Designing a nanobody against ribosomal protein L18

An exposed β-sheet poses an awkward chemical problem. It offers a partner little enclosure, and its aromatic and aliphatic side chains are interspersed with polar groups that give up water when covered. A binder must fit closely over the former while leaving the latter satisfied. The target here was the 50S ribosomal protein L18 of Auxenochlorella protothecoides, at a site formed mainly by strands, with adjoining loops and helices.

Target sequence: MAGLQKVRPYQLQLFFSNKYAYAQIWKVSGDKHTVAAAASTIEKGLQEGLESTSDKGACARVAQTLAERAQAAGIDTVSWQRKPRQRFHGKVAALVTGLKEAGIKMM

Starting nanobody: QVQLQESGGGLVQPGGSLRLSCAASGSISDGDNVGWYRQAPGKQREPVAISFGSSITMYAEPVKGRFTISRDNAQNKVYLQMNSLKPEDTAVYYCWLLDIRRFPESWGQGTQVTVSS

A model of the two together, with the target as the first chain:
Amino acid sequence: MAGLQKVRPYQLQLFFSNKYAYAQIWKVSGDKHTVAAAASTIEKGLQEGLESTSDKGACARVAQTLAERAQAAGIDTVSWQRKPRQRFHGKVAALVTGLKEAGIKMM
Amino acid sequence: QVQLQESGGGLVQPGGSLRLSCAASGSISDGDNVGWYRQAPGKQREPVAISFGSSITMYAEPVKGRFTISRDNAQNKVYLQMNSLKPEDTAVYYCWLLDIRRFPESWGQGTQVTVSS
């Protein structure tokens, strides 16, 4: 059945610097991608009420905001592949779980 | 590792304009995050204008409407147009690039912007 192995067009990408958390949803087409939605604690609007811009609480804030922006862009399902040194606990788990709880389906 | 070099800083009077340039030693793609941070004397470095990939742009509140980030991926350049400059904009401005798949983020050496009468 040709075409049944479709690319997953929306991919979640995560990066954590010492000070900030970054999360993006990419729209992938062939070899190219564009950023379809983004949220980061570099945004002052996401920093309000946070004790840190890089802890688990910050990650939960990023997840809530990213989910809202994704849904506004018509994105309800994303794929996420764990990077080789990125484990599912701590900040990663807080962010991914936050997306799921906000209604984003993870494949 | 991509190397970044800023230029275009200087001394300008309040209400004036400057355009900062950032040259990257490697390719900038539509998926790369690029931007500008600044550090005023005695303060922490803070984001000013960020391009999340080529499609999403974010500005710090004090600069909205006055500053415009742009990118020229073909020339591996990032720009910051700064209009209606105020003394509060006095800082060292740093170019920033992050390929979110790769680590670490890249920083330029900075260019001084001084807004003074």
């Amino acid at each position: 059945m040709a075409g049944l192995q479709k690319v997953r067009p929306y991919q979640l990408q995560l990066f954590f610097s010492n000070k900030y958390a970054y999360a993006q949803i990419w729209k992938v087409s062939g070899d190219k991608h564009t950023v379809a939605a983004a949220a980061s604690t570099i945004e002052k609007g996401l920093q309000e009420g946070l004790e840190s811009t890089s802890d688990k609480g910050a990650c939960a804030r990023v997840a809530q905001t990213l989910a809202e922006r994704a849904q506004a862009a018509g994105i309800d399902t994303v794929s996420w592949q764990r990077k080789p040194r990125q484990r599912f606990h701590g900040k990663v788990a807080a962010l991914v779980t936050g997306l799921k709880e906000a209604g984003i389906k993870m494949m | 590792q991509v190397q970044l070099q800023e230029s275009g800083g200087g001394l300008v009077q309040p209400g004036g304009s400057l355009r900062l340039s950032c040259a990257a030693s490697g390719s900038i793609s539509d998926g790369d995050n690029v931007g500008w941070y600044r550090q005023a004397p005695g303060k922490q470095r803070e984001p000013v204008a960020i391009s999340f990939g080529s499609s999403i742009t974010m500005y710090a509140e004090p600069v909205k409407g006055r500053f415009t980030i742009s990118r020229d991926n073909a020339q591996n350049k990032v720009y910051l147009q700064m209009n209606s400059l105020k003394p509060e904009d006095t800082a060292v401005y740093y170019c920033w690039l992050l390929d979110i798949r790769r680590f670490p983020e890249s920083w330029g050496q900075g260019t001084q912007v001084t807004v003074s009468s």

Residues are numbered sequentially along each chain, rather than by an antibody convention. All structures were computed, and each change in binding reflects how a structure prediction model rated the interface, with nothing measured.

In the starting model, the nanobody's CDR3 covered the target's Phe15, Tyr22 and Trp26, while CDR2 lay across target Val35, Ala37, Ala38, Ile42 and Glu43. In CDR1, Asn33 hydrogen-bonded to target Gln24. The framework reached target Lys19, Ile42 and Lys44. Each variant was made from, and compared with, the best design so far, called the working design.

1. L98Y/I100N, both in CDR3, was predicted to diminish binding sharply. Leu98 had rested against the target's Phe15 and Tyr22, and Ile100 against its Gln13, Leu14, Phe15, Gln24 and Trp26. The variant could not be placed reliably, so its new contacts were unknown. A bulky phenol and a polar amide plausibly suited this largely aromatic patch less well than aliphatic side chains did. The starting sequence remained the working design.

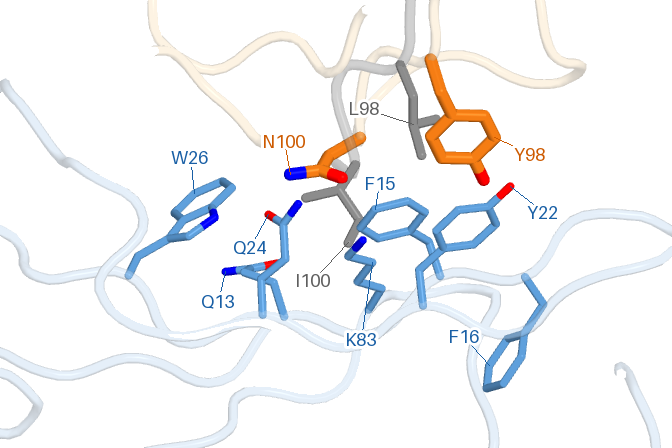
L98Y/I100N near target Phe15, Tyr22, Gln24 and Trp26, with old side chains in gray, new ones in orange and target residues in blue. In every panel, a dashed line is a polar contact in that particular model; the discussion ignores those that don't recur across predictions.

2. I50L/E105P was predicted to be strongly deleterious and was discarded. Ile50 in CDR2 had contacted target Ile42, whereas Glu105 in CDR3 had only grazed target Ser17 and Tyr22. No dependable complex emerged. Leucine moves the side-chain branch point and proline restricts the backbone, so either altered packing or a distorted loop could have been responsible.

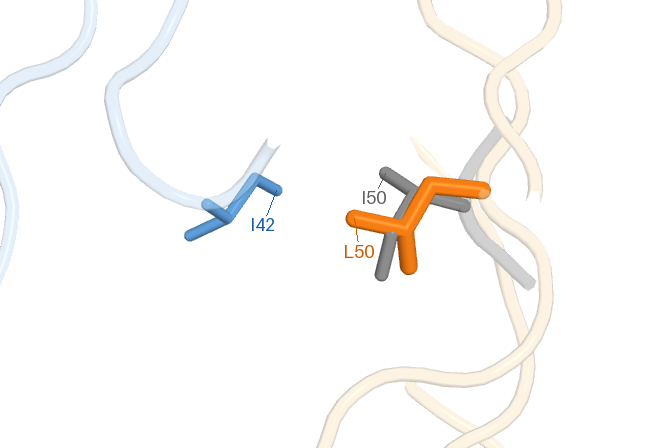
I50L beside target Ile42.

3. For S55G/R101Y, the prediction was greatly diminished binding. Ser55 in CDR2 had hydrogen-bonded to the backbone of target Val35, but glycine, lacking the hydroxyl, made no lasting contact. Arg101 in CDR3 had lain against target Trp26, while Tyr101 met target Arg85 in a different binding orientation. Losing holds in separate loops may have let the nanobody shift, and neither mutation was kept.

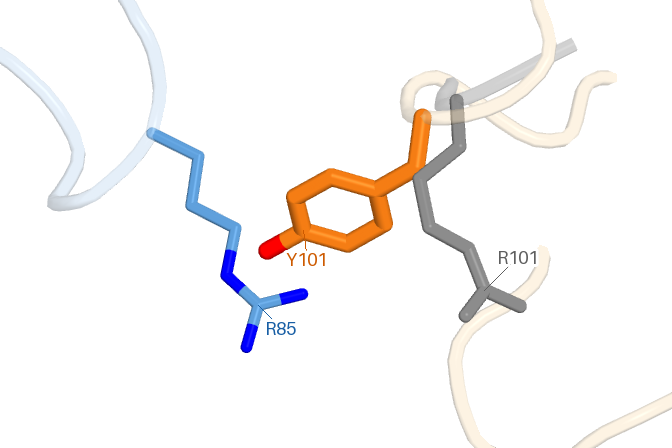
R101Y and target Arg85, with the old binder superimposed on the new pose.

4. G53D/L98F was also predicted to be highly deleterious, and was dropped. Gly53 in CDR2 had just brushed target Val35, and Leu98 had fitted against target Phe15 and Tyr22. The variant's position was too uncertain to interpret. Aspartate may have brought charge too near a nonpolar surface, or the rigid phenyl ring may have fitted poorly against the target's own rings.

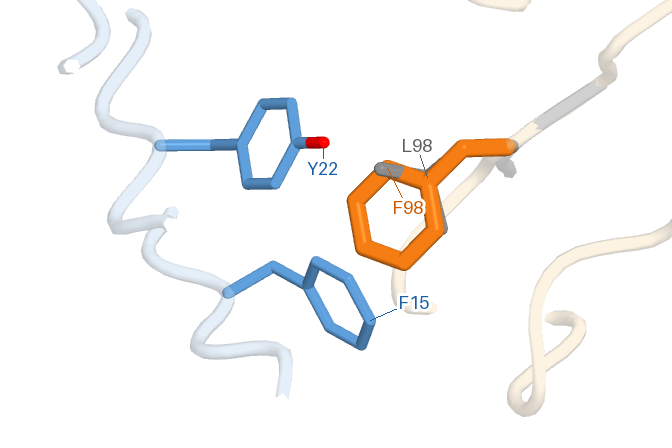
L98F near target Phe15 and Tyr22, with the variant superimposed on the earlier design's pose.

5. G53Q/I100L was predicted to diminish binding severely. Neither the light touch of Gly53 on target Val35 nor the broad contacts of Ile100 could be followed into the variant, which lacked a credible binding mode. Leucine preserves size and hydrophobicity, so adding a side chain at position 53 was the larger chemical change, although the pair did not separate the effects. The working design was unchanged.

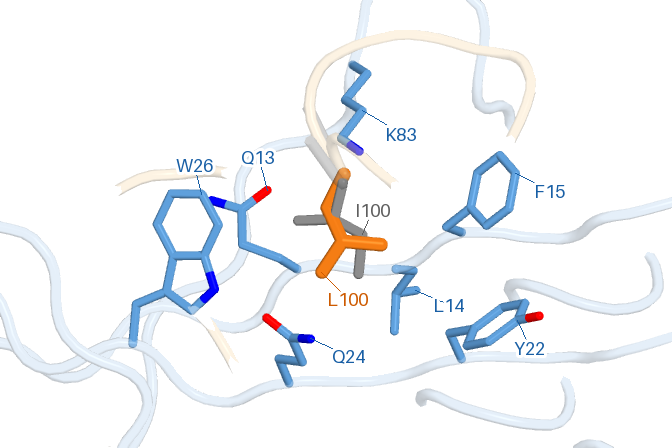
I100L among target Gln13, Phe15, Gln24 and Trp26.

6. A large deleterious effect was predicted for D30V/L98A, which was set aside. Asp30 in CDR1 had been marginal to the interface, skimming target His33, whereas Leu98 had covered target Phe15 and Tyr22. Again there was no trustworthy complex. A methyl group probably could not fill the space left by leucine, though a contribution from Val30 could not be excluded.

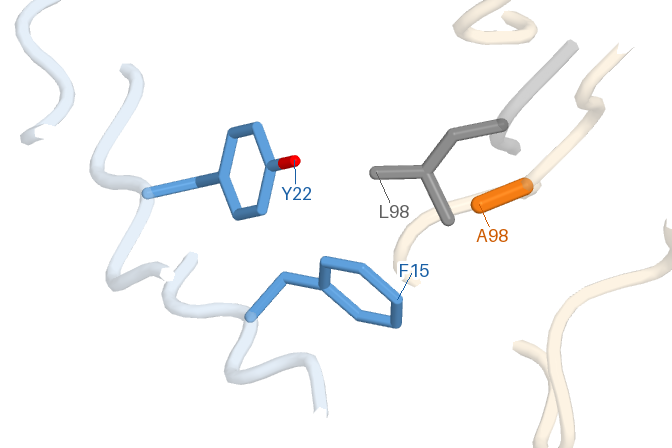
L98A beside target Phe15 and Tyr22.

7. S55M/M58G, within CDR2, was predicted to diminish binding heavily and was not retained. It removed the hydroxyl that had bonded to the backbone of target Val35, along with the methionine side chain that had leaned on target Glu43. The model found no convincing placement. Methionine cannot reproduce serine's hydrogen bonding, and glycine offers little packing surface, so both mutations may have cost something.

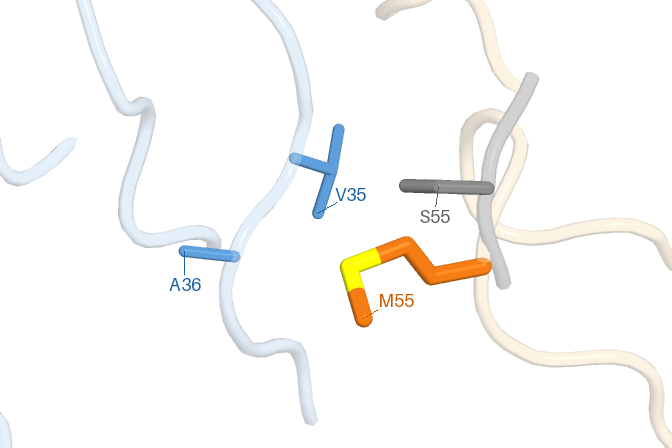
S55M near target Val35 and Ala36.

8. G31D/G53R was predicted to be strongly deleterious and went no further. Gly31 in CDR1 had lightly touched target His33 and Val35, and Gly53 had sat near the same valine. With no reliable structure, the cause remained open. Charged groups could be costly to desolvate there, and this third unfavorable pair involving position 53 suggested that its glycine might be needed for space or loop shape.

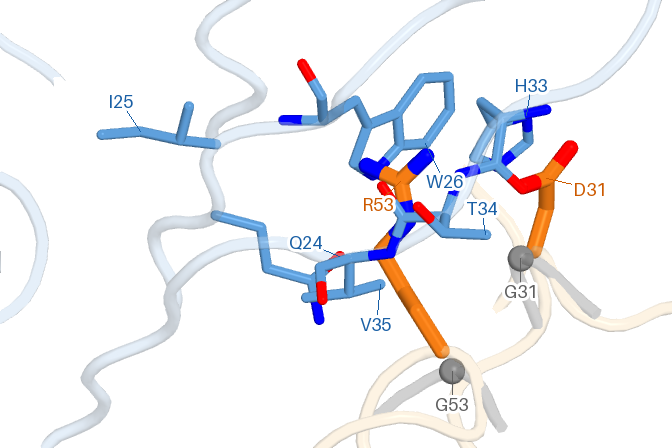
G31D/G53R near target Gln24, Trp26, His33 and Val35, with the variant superimposed on the earlier design's pose.

9. G31V/F52L was predicted to boost binding greatly. In CDR2, Phe52 had contacted target Ala38 and Ile42, while the smaller Leu52 lay against target Tyr22. Val31 in CDR1 made no persistent contact, but its neighbor Asp32 now hydrogen-bonded to target His33 and nestled against that residue and Val35. Meanwhile, the binder's Ser55 lost its bond to the Val35 backbone, and its Ile56 moved from target Val35 and Ala37 to Ala38 and Glu43. The benefit seemed to come from a resettling of both loops and could not be assigned to either mutation alone. This variant became the working design.

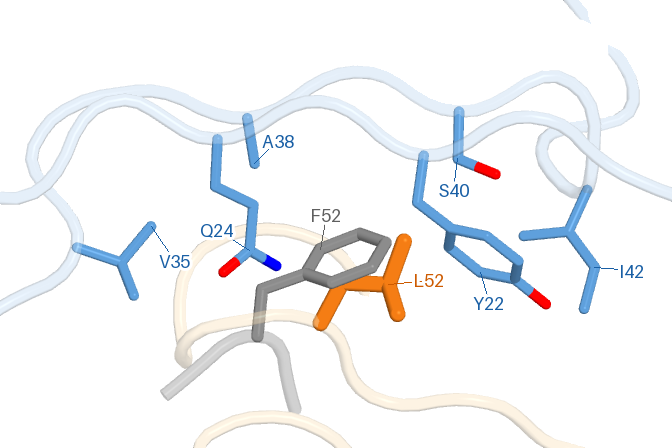
F52L among target Tyr22, Ala38 and Ile42.

10. With I56N/I100V, binding was predicted to diminish substantially. Ile56 in CDR2 had pressed against target Ala38 and Glu43, but Asn56 only skimmed these and Arg69. Val100 kept Ile100's contacts with target Gln13 and Phe15, exchanged Gln24 for Trp26, and formed a backbone hydrogen bond to target Lys83. The binder's Phe103 also gained contact with target Phe15. These additions apparently failed to offset the reduced nonpolar surface at the mutated positions, and the variant was rejected.

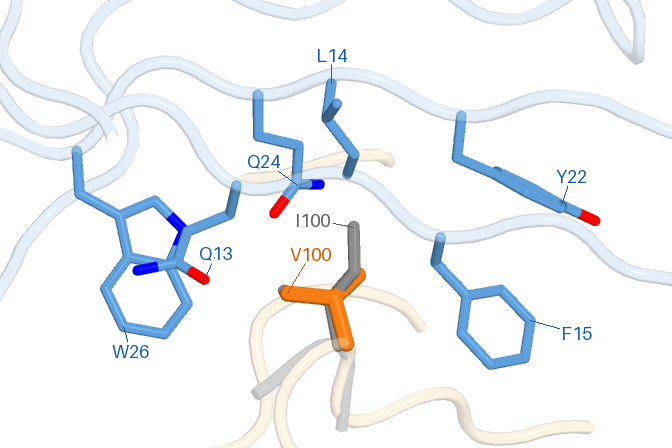
I100V among target Gln13, Phe15, Gln24 and Trp26.

11. D30R/I100L was predicted to be neutral. Where Asp30 had scarcely reached target His33, Arg30 formed a salt bridge with target Asp31 and a hydrogen bond to its backbone. Leu100 retained target Phe15 and Gln24, traded Gln13 for Trp26, and made a backbone hydrogen bond to target Lys83. Peripheral salt bridges often yield little because water already satisfies the charges, which may explain the lack of gain. The working design stayed as it was.

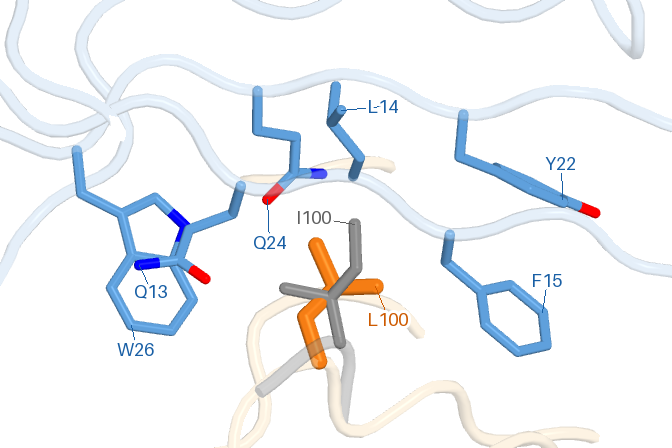
I100L among target Gln13, Phe15, Gln24 and Trp26.

12. The prediction for I50L/L98G was strongly deleterious, and neither mutation was adopted. Ile50 had met target Ile42, and Leu98 target Phe15 and Tyr22, but the variant had no well-defined placement. Glycine removed the side chain at position 98 entirely. Tyrosine, phenylalanine, alanine and glycine there had now all accompanied large predicted losses, consistent with a need for a medium-sized aliphatic group, though each came with a second mutation.

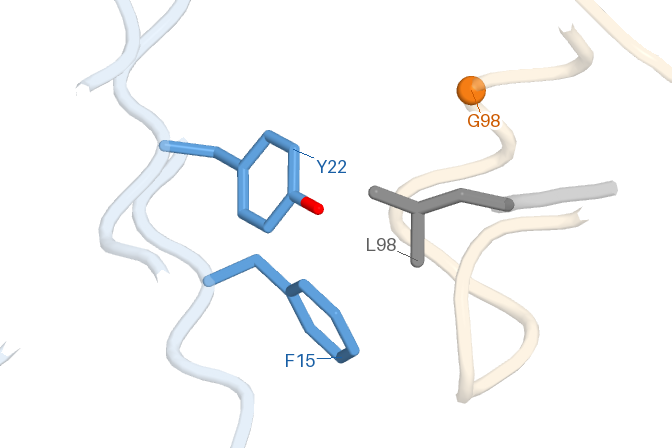
L98G beside target Phe15 and Tyr22.

13. N33I/I56V was predicted to be beneficial. In CDR1, Asn33 had hydrogen-bonded to target Gln24, whereas Ile33 lay against both Gln24 and Tyr22. In CDR2, shortening Ile56 to valine exchanged contact with target Ala38 for Arg69 while keeping Glu43. The binder's Asp32 released target His33 and Val35, but its Val31 settled against target Trp26 and His33 and formed a backbone hydrogen bond to Gln24. The target's glutamine thus kept a polar partner while the nearby aromatic rings gained nonpolar cover, a plausible basis for the improvement. Both mutations were carried into the working design.

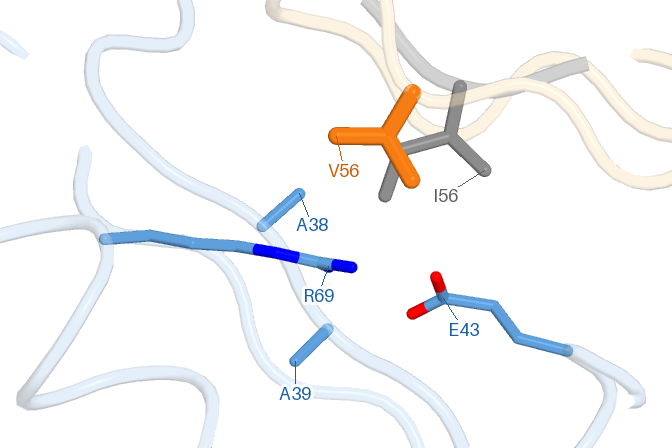
I56V near target Ala38, Glu43 and Arg69.

14. S54L/I100L was predicted to leave binding essentially unchanged. Ser54 in CDR2 had contacted target Val35 and Ala37 and hydrogen-bonded to the backbone of Ala36. Leu54 replaced this with nonpolar contact to Val35 and Ala36. Leu100 lost Ile100's contacts with target Leu14 and Trp26 but kept Gln13, Phe15, Tyr22, Ala23, Gln24 and the backbone bond to Lys83. The variant was not adopted, but this second neutral result with I100L suggested that leucine was tolerated, at least in these later designs.

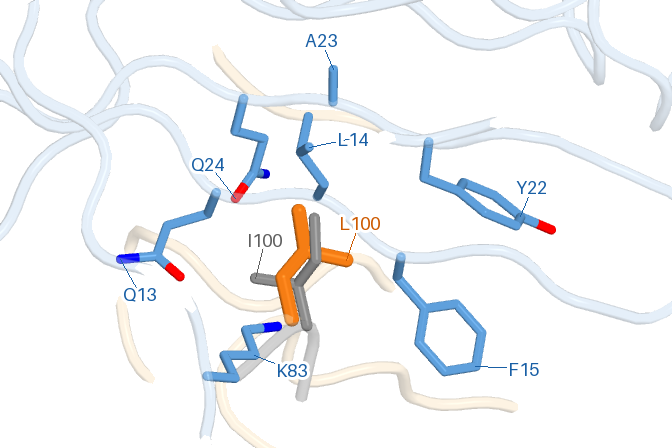
I100L among target Gln13, Phe15, Tyr22 and Gln24.

15. I33S/I100V was predicted to diminish binding markedly and was discarded. Ser33 restored a hydrogen bond to target Gln24 but gave up Ile33's contact with target Tyr22. Val100 held target Gln13, Phe15, Trp26 and the bond to Lys83, yet lost Leu14, Tyr22, Ala23 and Gln24. The binder's Val31 and Leu52 both lost their backbone bonds to Gln24, and Leu52 left target Ile42. Smaller side chains seemed to leave the center underfilled, which the new hydrogen bond did not repair.

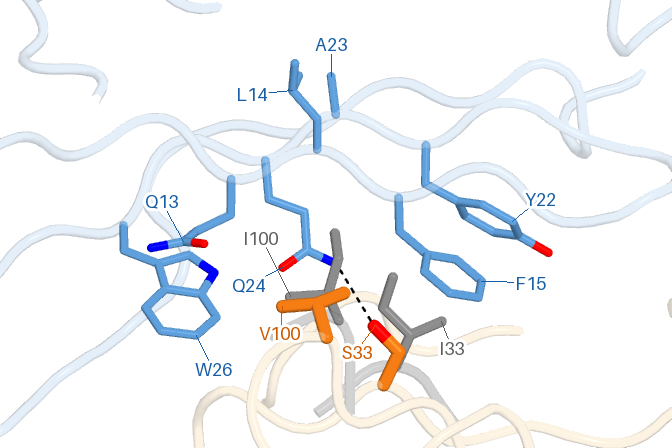
I33S/I100V near target Phe15, Tyr22, Gln24 and Trp26.

16. V31A/V56E was predicted to be deleterious, though less severely. Ala31 kept Val31's backbone bond to target Gln24 and its contact with Trp26, but no longer reached His33, Thr34 or Val35. Val56 had sat between target Glu43 and Arg69, where Glu56 formed a salt bridge with the arginine but also came close to the like-charged glutamate. Leu52 again lost target Ile42. Repulsion and reduced packing probably outweighed the new ion pair, so both valines were retained.

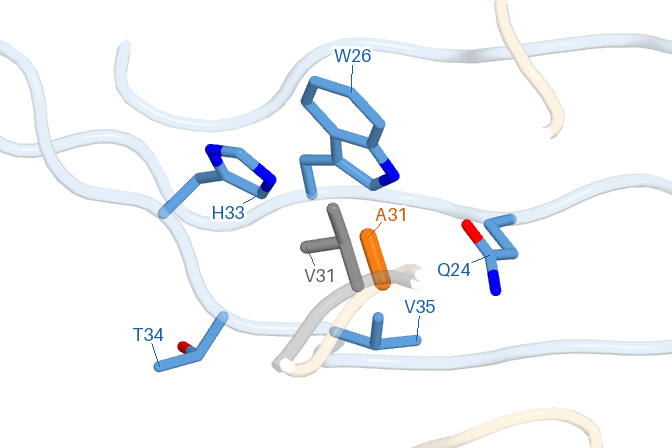
V31A near target Gln24, Trp26, His33 and Val35.

17. Binding was predicted to diminish steeply with I33V/L52M. Val33 hardly reached target Gln24 and lost Ile33's contact with Tyr22. Leu52 had spanned target Tyr22, Ser40, Ile42 and Glu43, with a backbone bond to Gln24, but Met52 retained only Ser40. The binder's Ser54 also lost its hold on target Val35, Ala36 and Ala37. Both replacements were hydrophobic, which suggested that length and branching mattered as well. Neither was kept.

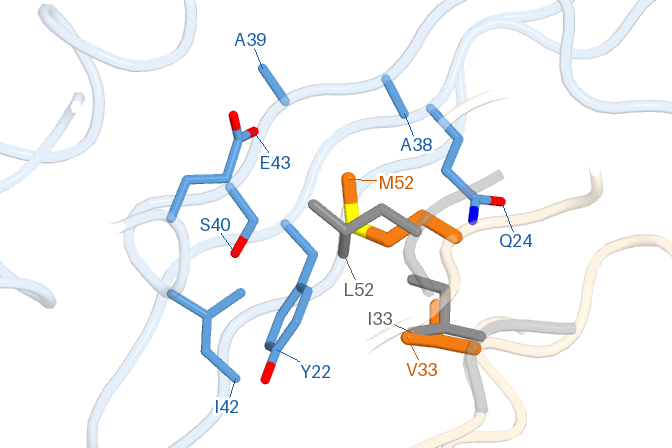
I33V/L52M near target Tyr22, Gln24, Ser40 and Ile42.

18. V31P/I50V was predicted to be deleterious. Pro31 preserved the backbone bond to target Gln24 and most of Val31's contacts, losing Thr34, and Val50 still touched target Ile42 as Ile50 had. The larger changes lay elsewhere: the binder's Asp30 gained contact with target Thr34 and a hydrogen bond to the Val35 backbone, while its Ser54 lost target Val35, Ala37 and the bond to Ala36. CDR1 may have encroached on the strand that CDR2 had held. The working design was retained.

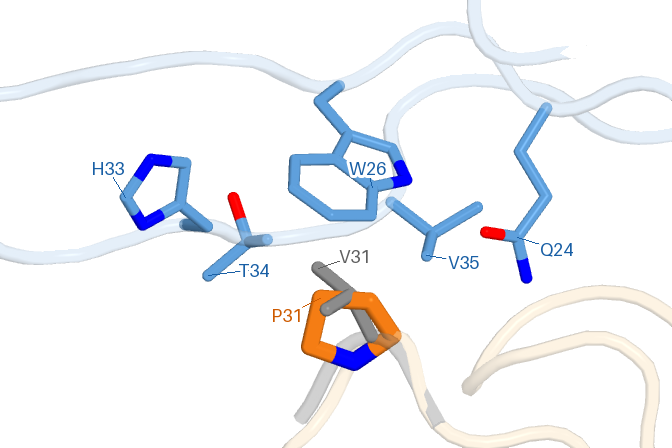
V31P near target Gln24, Trp26, His33 and Val35.

The best design overall was variant 13, carrying G31V/N33I/F52L/I56V. Its interface was modelled with confidence, and it was predicted to bind far better than the starting nanobody.

Final nanobody: QVQLQESGGGLVQPGGSLRLSCAASGSISDVDIVGWYRQAPGKQREPVAISLGSSVTMYAEPVKGRFTISRDNAQNKVYLQMNSLKPEDTAVYYCWLLDIRRFPESWGQGTQVTVSS

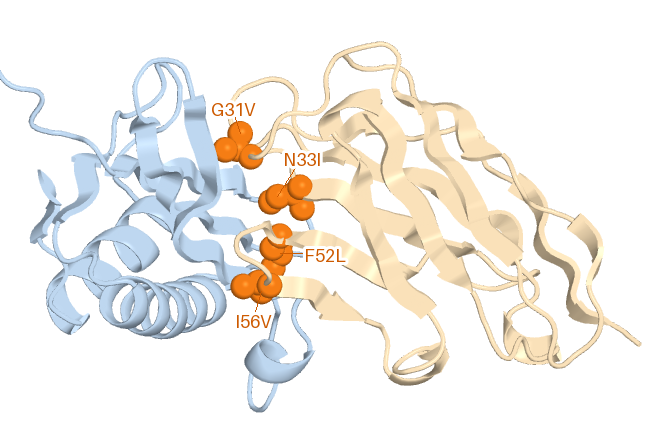
The final complex, with the target in pale blue, the binder in pale orange and the side chains that differ from the start as orange spheres.

For this target, the predictions favored closely fitted aliphatic side chains over the aromatic face formed by Phe15, Tyr22 and Trp26. On the binder, that meant leucine at 98 and isoleucine, or perhaps leucine, at 100 in CDR3, isoleucine at 33 and valine at 31 in CDR1, and leucine at 52 in CDR2, with the backbones of 31 and 52 satisfying target Gln24. Around this center, the favored design kept Trp96 against target Tyr22, Arg101 against Trp26, Ile50 and Met58 against Ile42, and an uncharged valine at 56 between Glu43 and Arg69. Position 54 lay along the target's Val35 strand and appeared to accept serine or leucine.

The predictions disfavored smaller or polar residues at 33 and 100, aromatic or very small ones at 98, methionine at 52, replacements for Ile50 or Gly53, and a negative charge beside target Glu43. Because mutations always came in pairs, each preference remained an inference, but the pattern favored filling the central surface with the right shapes over adding salt bridges at its edge.